# Side chains at the interface of a minibinder and a Streptomyces DUF5133 protein

The starting design was a helical minibinder of 94 residues that laid its second and fourth helices against the target, a DUF5133 domain-containing protein from Streptomyces.

Target sequence: MLMPDTSVITRLIARYRAQEHYVLAAPHDDSARRRFEDTAYTLCVLMCERTARDALLAAETYVGRRIRSAAPAVGEGAASGGR

Starting design: SKKEKVAKKGLNAGIKTYNEAKNLPEKEFQKHMAGLMLKILSEMIENGITKKEAKEIADFLEKEMLELAKESKEQREILKANFKALRKLIRDIN

On binder helix 2, Gln30 and Lys31 met the target's loop residue Cys48, while Ala34 and Leu38 rested against target Leu46. Binder helix 4 ran along target Tyr41, Thr42 and Val45 and formed salt bridges to target Asp38 and Arg15. However plausible they look, all the structures and binding effects here were computed, not measured.

Each design added mutations to the running best, initially the starting design. Mutated residues always belong to the binder.

## K27L + A34N + K88M

Lys27 grazed target Cys48 and Glu49, Ala34 touched target Leu46, and Lys88 lay against target Tyr41 while pairing with target Asp38. The change seemed to hurt predicted binding, and no reliable pose emerged. A polar asparagine may have suited the leucine surface poorly, though its effect was not isolated.

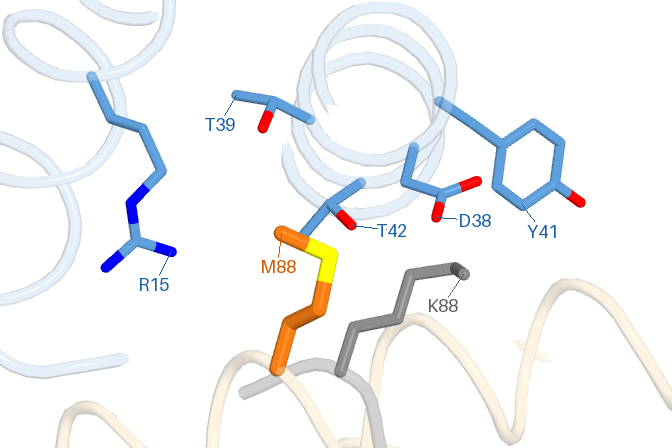
K88M near target Asp38, Tyr41 and Thr42, with the old side chain gray, the new one orange and target residues blue. Throughout, dashed lines are the polar contacts of just the one model drawn; a bond that most other predictions lack is treated as absent in the text.

## K31H + D92Y

Lys31 touched target Cys48, and Asp92 formed a salt bridge with target Arg15. Scoring this pair suggested poorer predicted binding. His31 kept its contact, while Tyr92 leaned on target Arg15 and made a backbone hydrogen bond to target Arg11. Binder Ala85 reached target Leu46, but binder Ala81 lost its backbone hydrogen bond to target Tyr41. The new contacts apparently did not repay that bond and the lost charge pair.

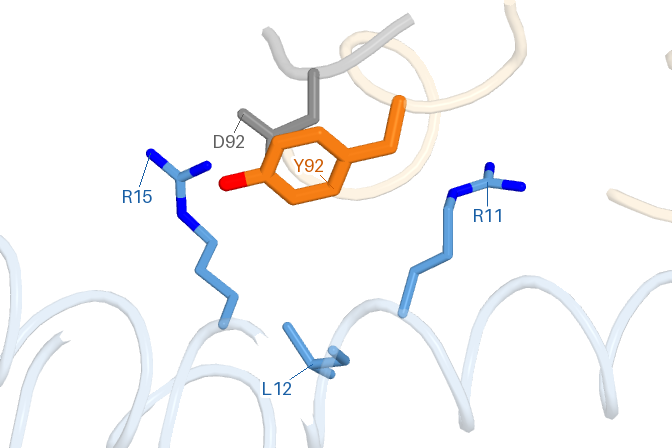
D92Y beside target Arg11, Leu12 and Arg15.

## L38N + K84H

Leu38 rested on target Leu46, and Lys84 on target Tyr41. The takeaway was that predicted binding deteriorated. The binder could not be placed with confidence, perhaps because asparagine put a polar amide where two leucines had met.

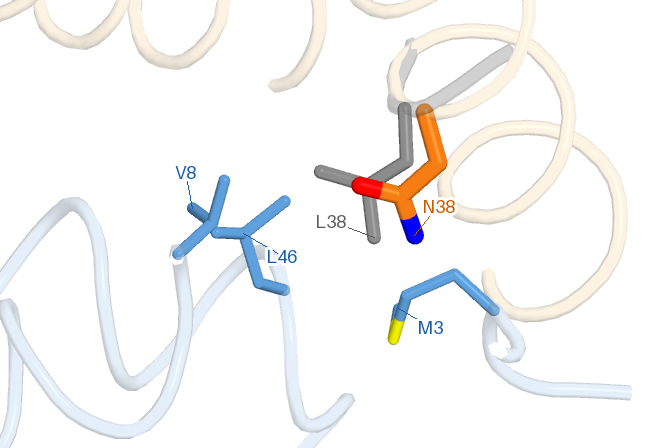
L38N, overlaid on the earlier pose, with target Met3, Val8 and Leu46.

## A34M + L41V + A81V

Ala34 sat against target Leu46, Leu41 brushed target Val8, and the Ala81 backbone hydrogen-bonded to target Tyr41. Judged against the running best, this variant's modelled hold was far looser. Its pose was uncertain, but enlarging two alanines could have kept the helices from approaching the target closely.

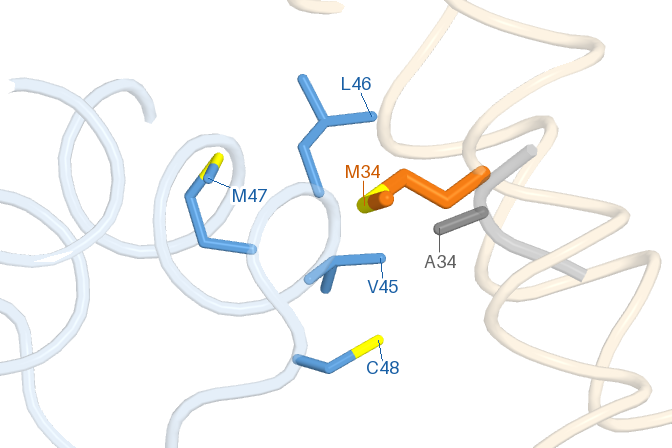
A34M beside target Val45, Leu46 and Cys48.

## L38I + N82W

Leu38 contacted target Leu46, and Asn82 contacted target Val45. In the prediction, the change appeared to hurt, leaving no dependable pose. Isoleucine branches nearer the backbone than leucine, and tryptophan is much larger than asparagine, so either might have spoiled the fit.

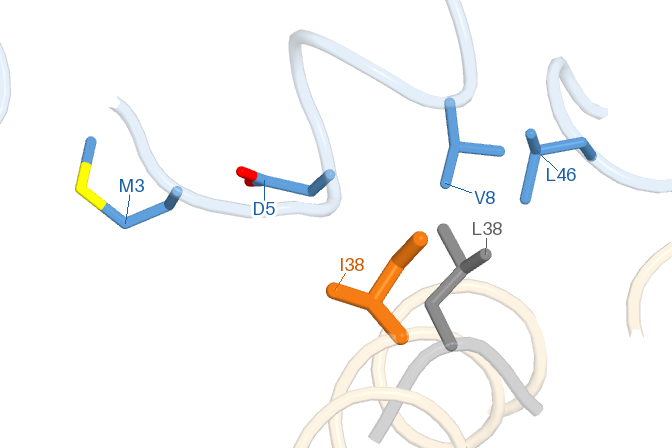
L38I near target Met3, Val8 and Leu46.

## L41I + A85Q + L89Y

Leu41 just reached target Val8, Ala85 nestled against target Thr42 and Val45, and Leu89 also met that threonine. Scoring pointed to much poorer predicted binding. With no trustworthy pose, crowding around target Thr42 by the larger glutamine and tyrosine remained only a guess.

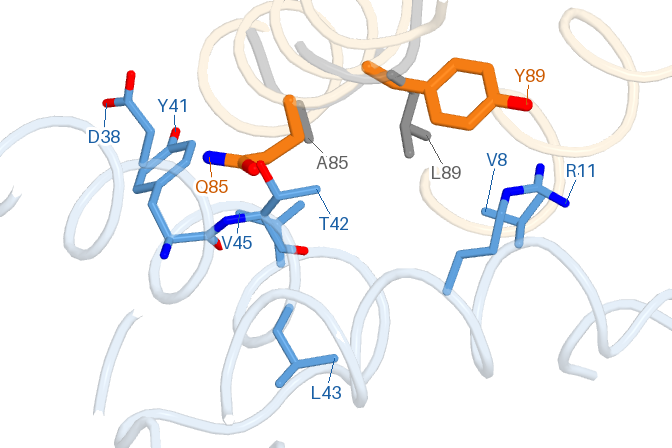
L89Y and A85Q, overlaid on the earlier pose, with target Val8, Thr42 and Val45.

## A34L + L89P + R91E

Ala34 touched target Leu46, Leu89 touched target Thr42, and Arg91 paired with target Asp38. Here, computed binding deteriorated sharply, and the placement was unresolved. Proline lacks the backbone NH that a helix needs, and glutamate would be expected to repel the aspartate, so there were several possible causes.

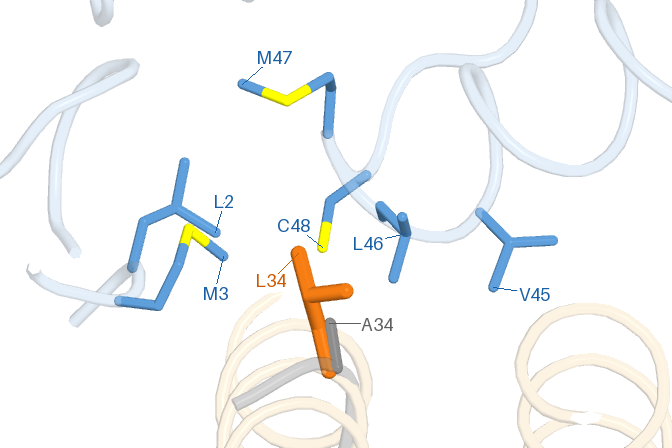
A34L, overlaid on the earlier pose, near target Val45, Leu46 and Cys48.

## A34M + L41F

Ala34 lay on target Leu46, while Leu41 skimmed target Val8. Compared with the running best, the predicted grip was far weaker, with no convincing pose. Every design enlarging binder Ala34 had now lost, hinting at limited room there, although each carried other mutations.

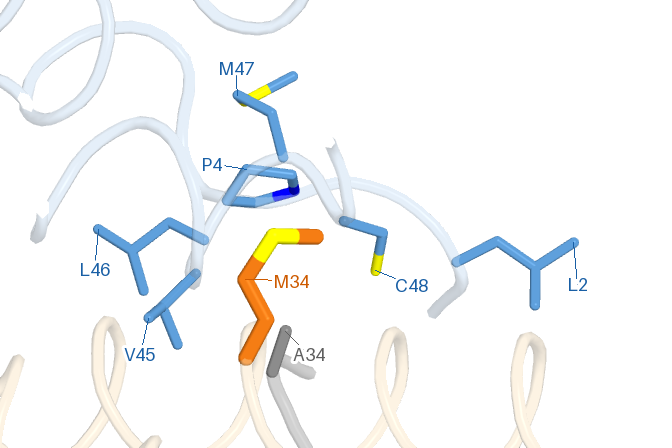
A34M with target Pro4, Val45 and Leu46.

## Q30I + N82Y

Gln30 met target Cys48, and Asn82 met target Val45. This change seemed to hurt predicted binding badly. No clear arrangement emerged, but as with tryptophan earlier, an aromatic ring may have fitted poorly at binder position 82.

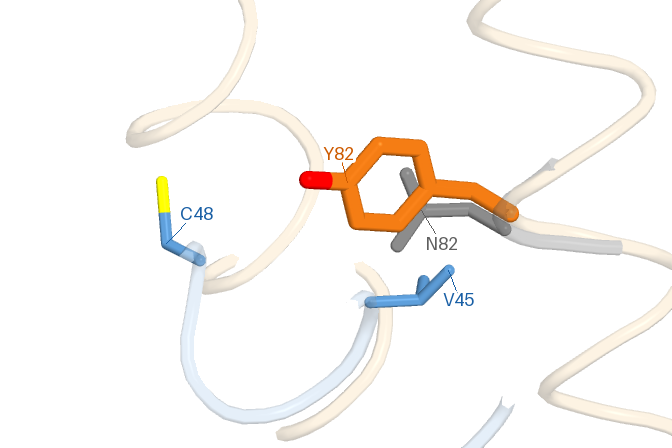
N82Y beside target Val45 and Cys48.

## L41Y + A81E

Leu41 made only glancing contact with target Val8, and Ala81 hydrogen-bonded through its backbone to target Tyr41. Scoring suggested far better predicted binding, and this design became the running best.

The binder's new Tyr41 packed against target Val8, and binder Leu89 gained contacts with target Val8 and Leu12. Glu81 kept the backbone bond, which requires no particular side chain. Fuller packing over this hydrophobic patch was a likely explanation, though neither mutation was tested alone.

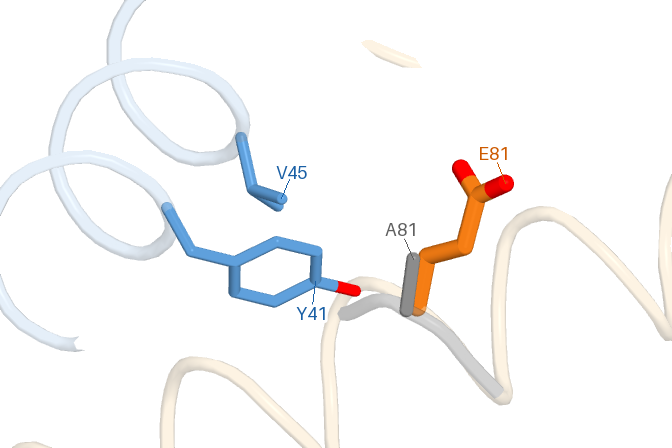
A81E beside target Tyr41 and Val45.

## N82H + L89E + R91F

Asn82 touched target Val45, Leu89 covered target Val8, Leu12 and Thr42, and Arg91 paired with target Asp38. The upshot was a steep fall in predicted binding, without a reliable pose. Burying glutamate against hydrophobic residues would probably be costly, and phenylalanine could not supply the salt bridge.

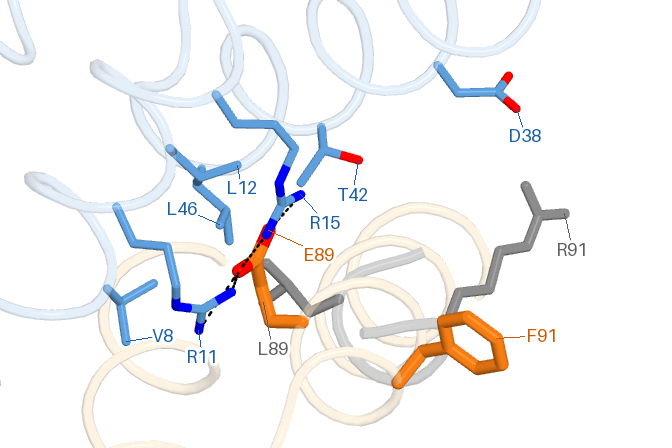
L89E and R91F with target Val8, Leu12, Asp38 and Thr42.

## Q30M + L38D + K84R

Gln30 contacted target Cys48, Leu38 now spanned target Val8 and Leu46, and Lys84 lay along target Tyr41. Against the running best, the computed hold was much looser. The pose was unsettled, but aspartate seemed the likeliest liability, since it would shed water without finding a charged partner in those nonpolar residues.

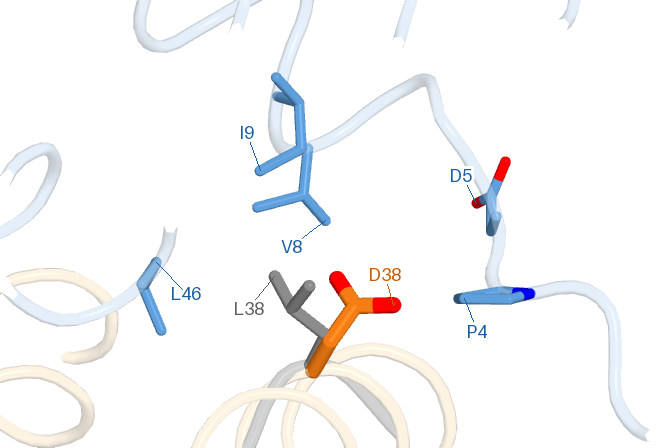
L38D, overlaid on the earlier pose, near target Asp5, Val8 and Leu46.

## L38F + E81K + N82A

Leu38 touched target Val8 and Leu46, the Glu81 backbone bonded to target Tyr41, and Asn82 rested on target Val45. The change appeared to do considerable harm to predicted binding. Yet Phe38 added target Pro4 and Ile9 to its neighbours, and Lys81 kept the bond while also packing against the tyrosine. Ala82 scarcely reached the valine. That loss may have mattered, but the contacts did not explain so large a decline.

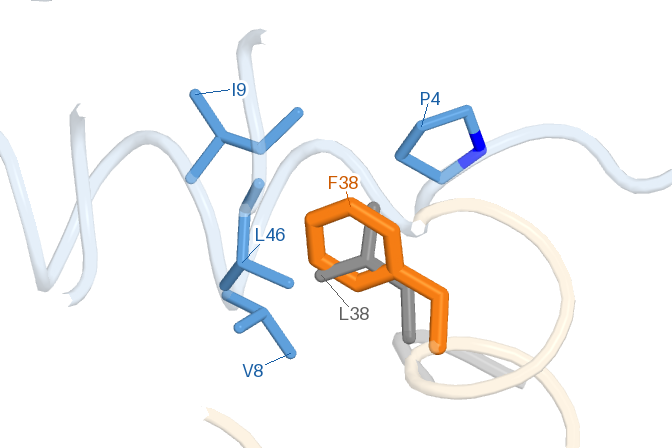
L38F among target Pro4, Val8, Ile9 and Leu46.

## Q30K + N82R

Gln30 sat against target Cys48, and Asn82 against target Val45. Scoring indicated poorer predicted binding. Arg82 retained its contact, but Lys30 only grazed the cysteine, and binder Leu89 came away from target Val8. Thinner packing at these sites plausibly accounted for the result.

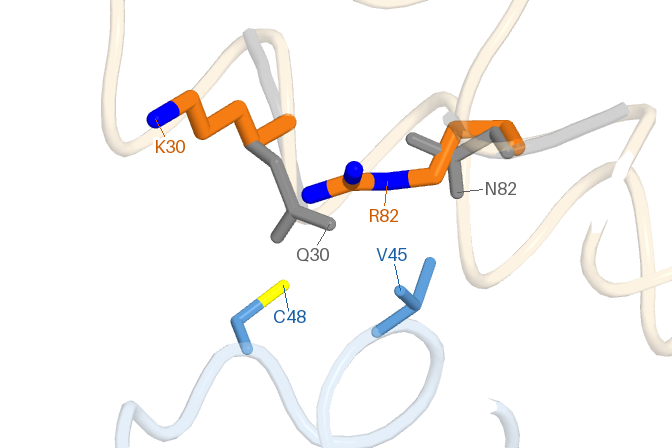
N82R and Q30K with target Val45 and Cys48.

## Y41R + E81I + K84M

Binder Tyr41 covered target Val8, while the Glu81 backbone and Lys84 engaged the target's own Tyr41. The takeaway was that modelled binding deteriorated greatly, and no pose could be trusted. Charged arginine was perhaps a poor substitute for a ring lying on valine.

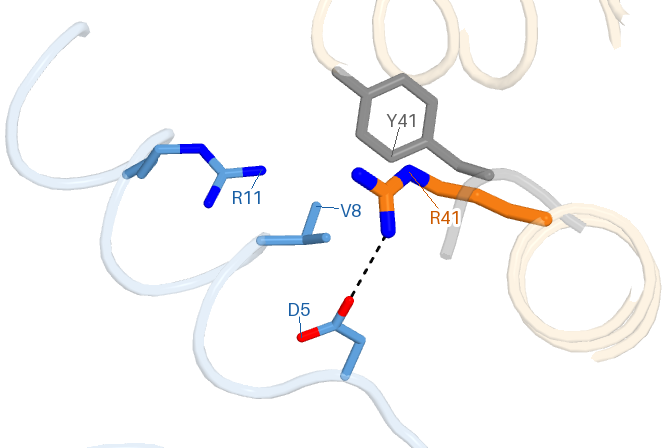
Y41R near target Asp5, Val8 and Arg11.

## A34V + Y41M + K88H

Ala34 met target Leu46, binder Tyr41 met target Val8, and Lys88 touched target Tyr41 and paired with target Asp38. Relative to the running best, the predicted hold was looser.

Val34 added target Val45, His88 lay against target Asp38 and hydrogen-bonded to target Thr42, and binder Asp92 packed against target Arg15. However, Met41 found no steady partner, the lysine's salt bridge vanished, and binder Leu38 and Asn82 lost target Leu46 and Val45, respectively. The bulkier Val34 may have displaced those neighbours.

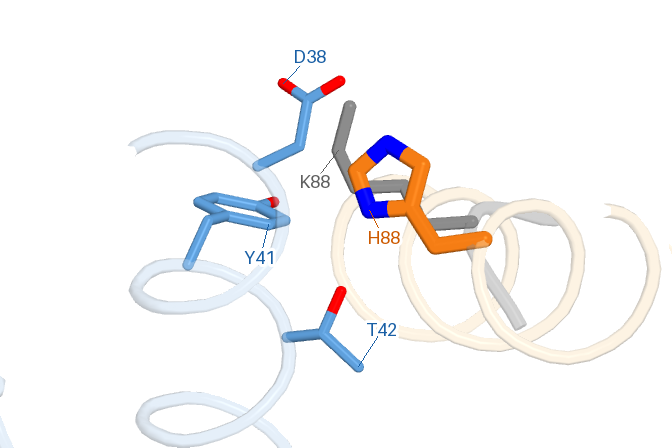
K88H with target Asp38, Tyr41 and Thr42.

## A34E + R91V + D92T

Ala34 touched target Leu46, while Arg91 and Asp92 paired with target Asp38 and Arg15, respectively. The change seemed to hurt severely in the prediction, and the binder's position was uncertain. Removing those charged partners while placing glutamate against a leucine offered a reasonable explanation.

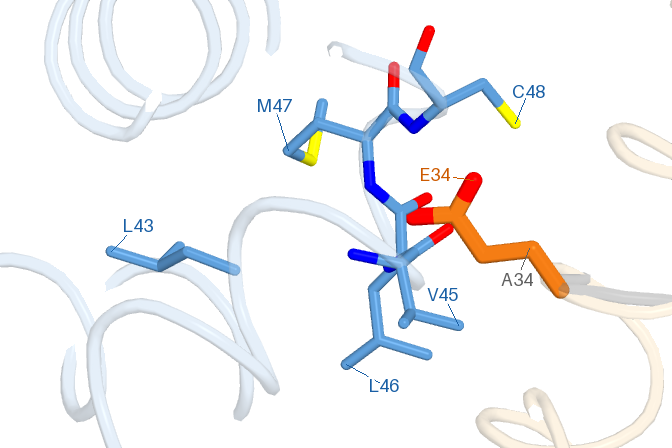
A34E, overlaid on the earlier pose, near target Val45, Leu46 and Cys48.

## K39E + M65L + E81A

Neither Lys39 on helix 2 nor Met65 on helix 3 touched the target consistently, while the Glu81 backbone bonded to target Tyr41. Scoring suggested better predicted binding, making this the running best. Ala81 preserved the bond, so the glutamate side chain appeared dispensable. Glu39 and Leu65 had no stable target partners, and the contacts left the gain unexplained.

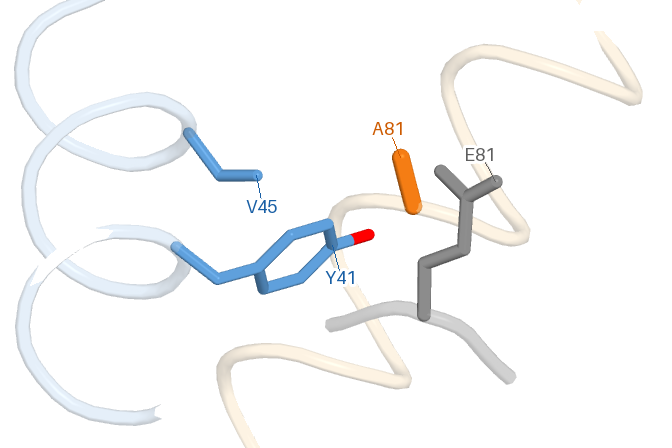
E81A beside target Tyr41 and Val45.

## E39K + K88L + R91K

Glu39 had no lasting target contact. Lys88 and Arg91 both formed salt bridges with target Asp38, and Lys88 also touched target Tyr41. The upshot was that predicted binding improved, and these mutations were carried forward.

Lys91 maintained its salt bridge, Leu88 simply packed against the aspartate, and Lys39 remained without a steady partner. One positive charge may have sufficed for target Asp38, with leucine supporting the helix, but the contacts alone did not show why the design gained.

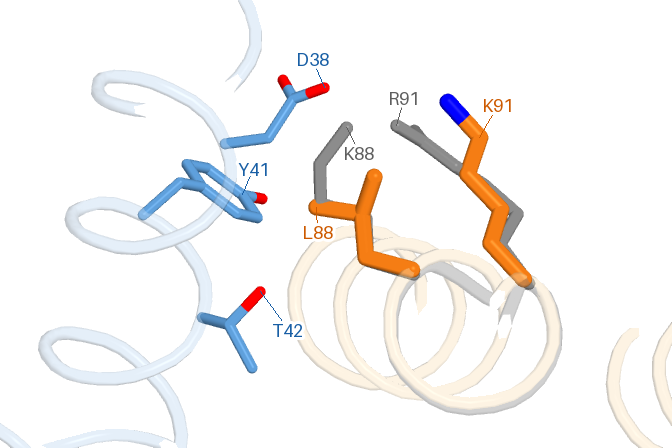
K88L and R91K with target Asp38, Tyr41 and Thr42.

## L41Y + M65L + K88L + R91K

The best design overall carried these four mutations, with binder positions 39 and 81 back at their starting residues. It was predicted to bind far better than the start, and its interface was modelled with confidence. Binder Lys27 hydrogen-bonded to the backbone of target Cys48, and binder Asp92 paired with target Arg11 as well as Arg15.

Final design: SKKEKVAKKGLNAGIKTYNEAKNLPEKEFQKHMAGLMLKIYSEMIENGITKKEAKEIADFLEKELLELAKESKEQREILKANFKALRLLIKDIN

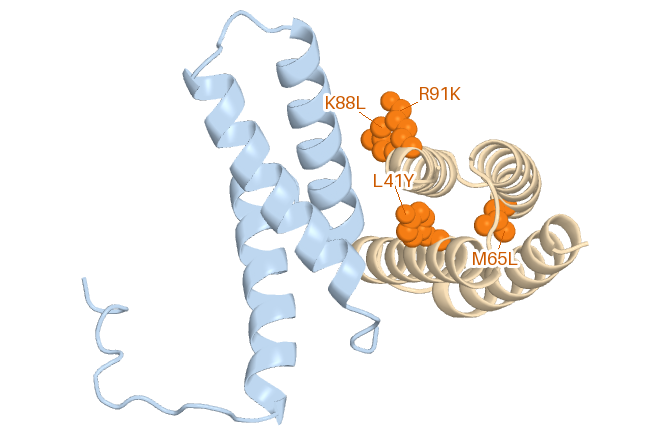
The whole final complex, with the target pale blue, the binder pale orange and side chains that differ from the start as orange spheres.

## What this target wants from a binder

The predictions favored covering target Val8, Leu12 and Leu46 with binder Leu38, Tyr41 and Leu89. They favored small residues where the helices came close, with binder Ala34 against target Leu46 and binder Ala85 against target Thr42 and Val45. Alanine also sufficed at binder position 81, whose backbone bonded to target Tyr41. Binder Gln30, Asn82 and Lys84 were best left against target Cys48, Val45 and Tyr41, respectively.

At the charged end of the site, the predictions favored a positive residue at binder position 91 for target Asp38 and aspartate at binder position 92 for the target's arginines, while binder position 88 accepted leucine.

They disfavored designs that enlarged binder Ala34 or Ala85, replaced Leu38 or Asn82, put charge at binder positions 38, 41 or 89, or introduced proline into helix 4. Because mutations always came in groups, each single-position preference remains an inference.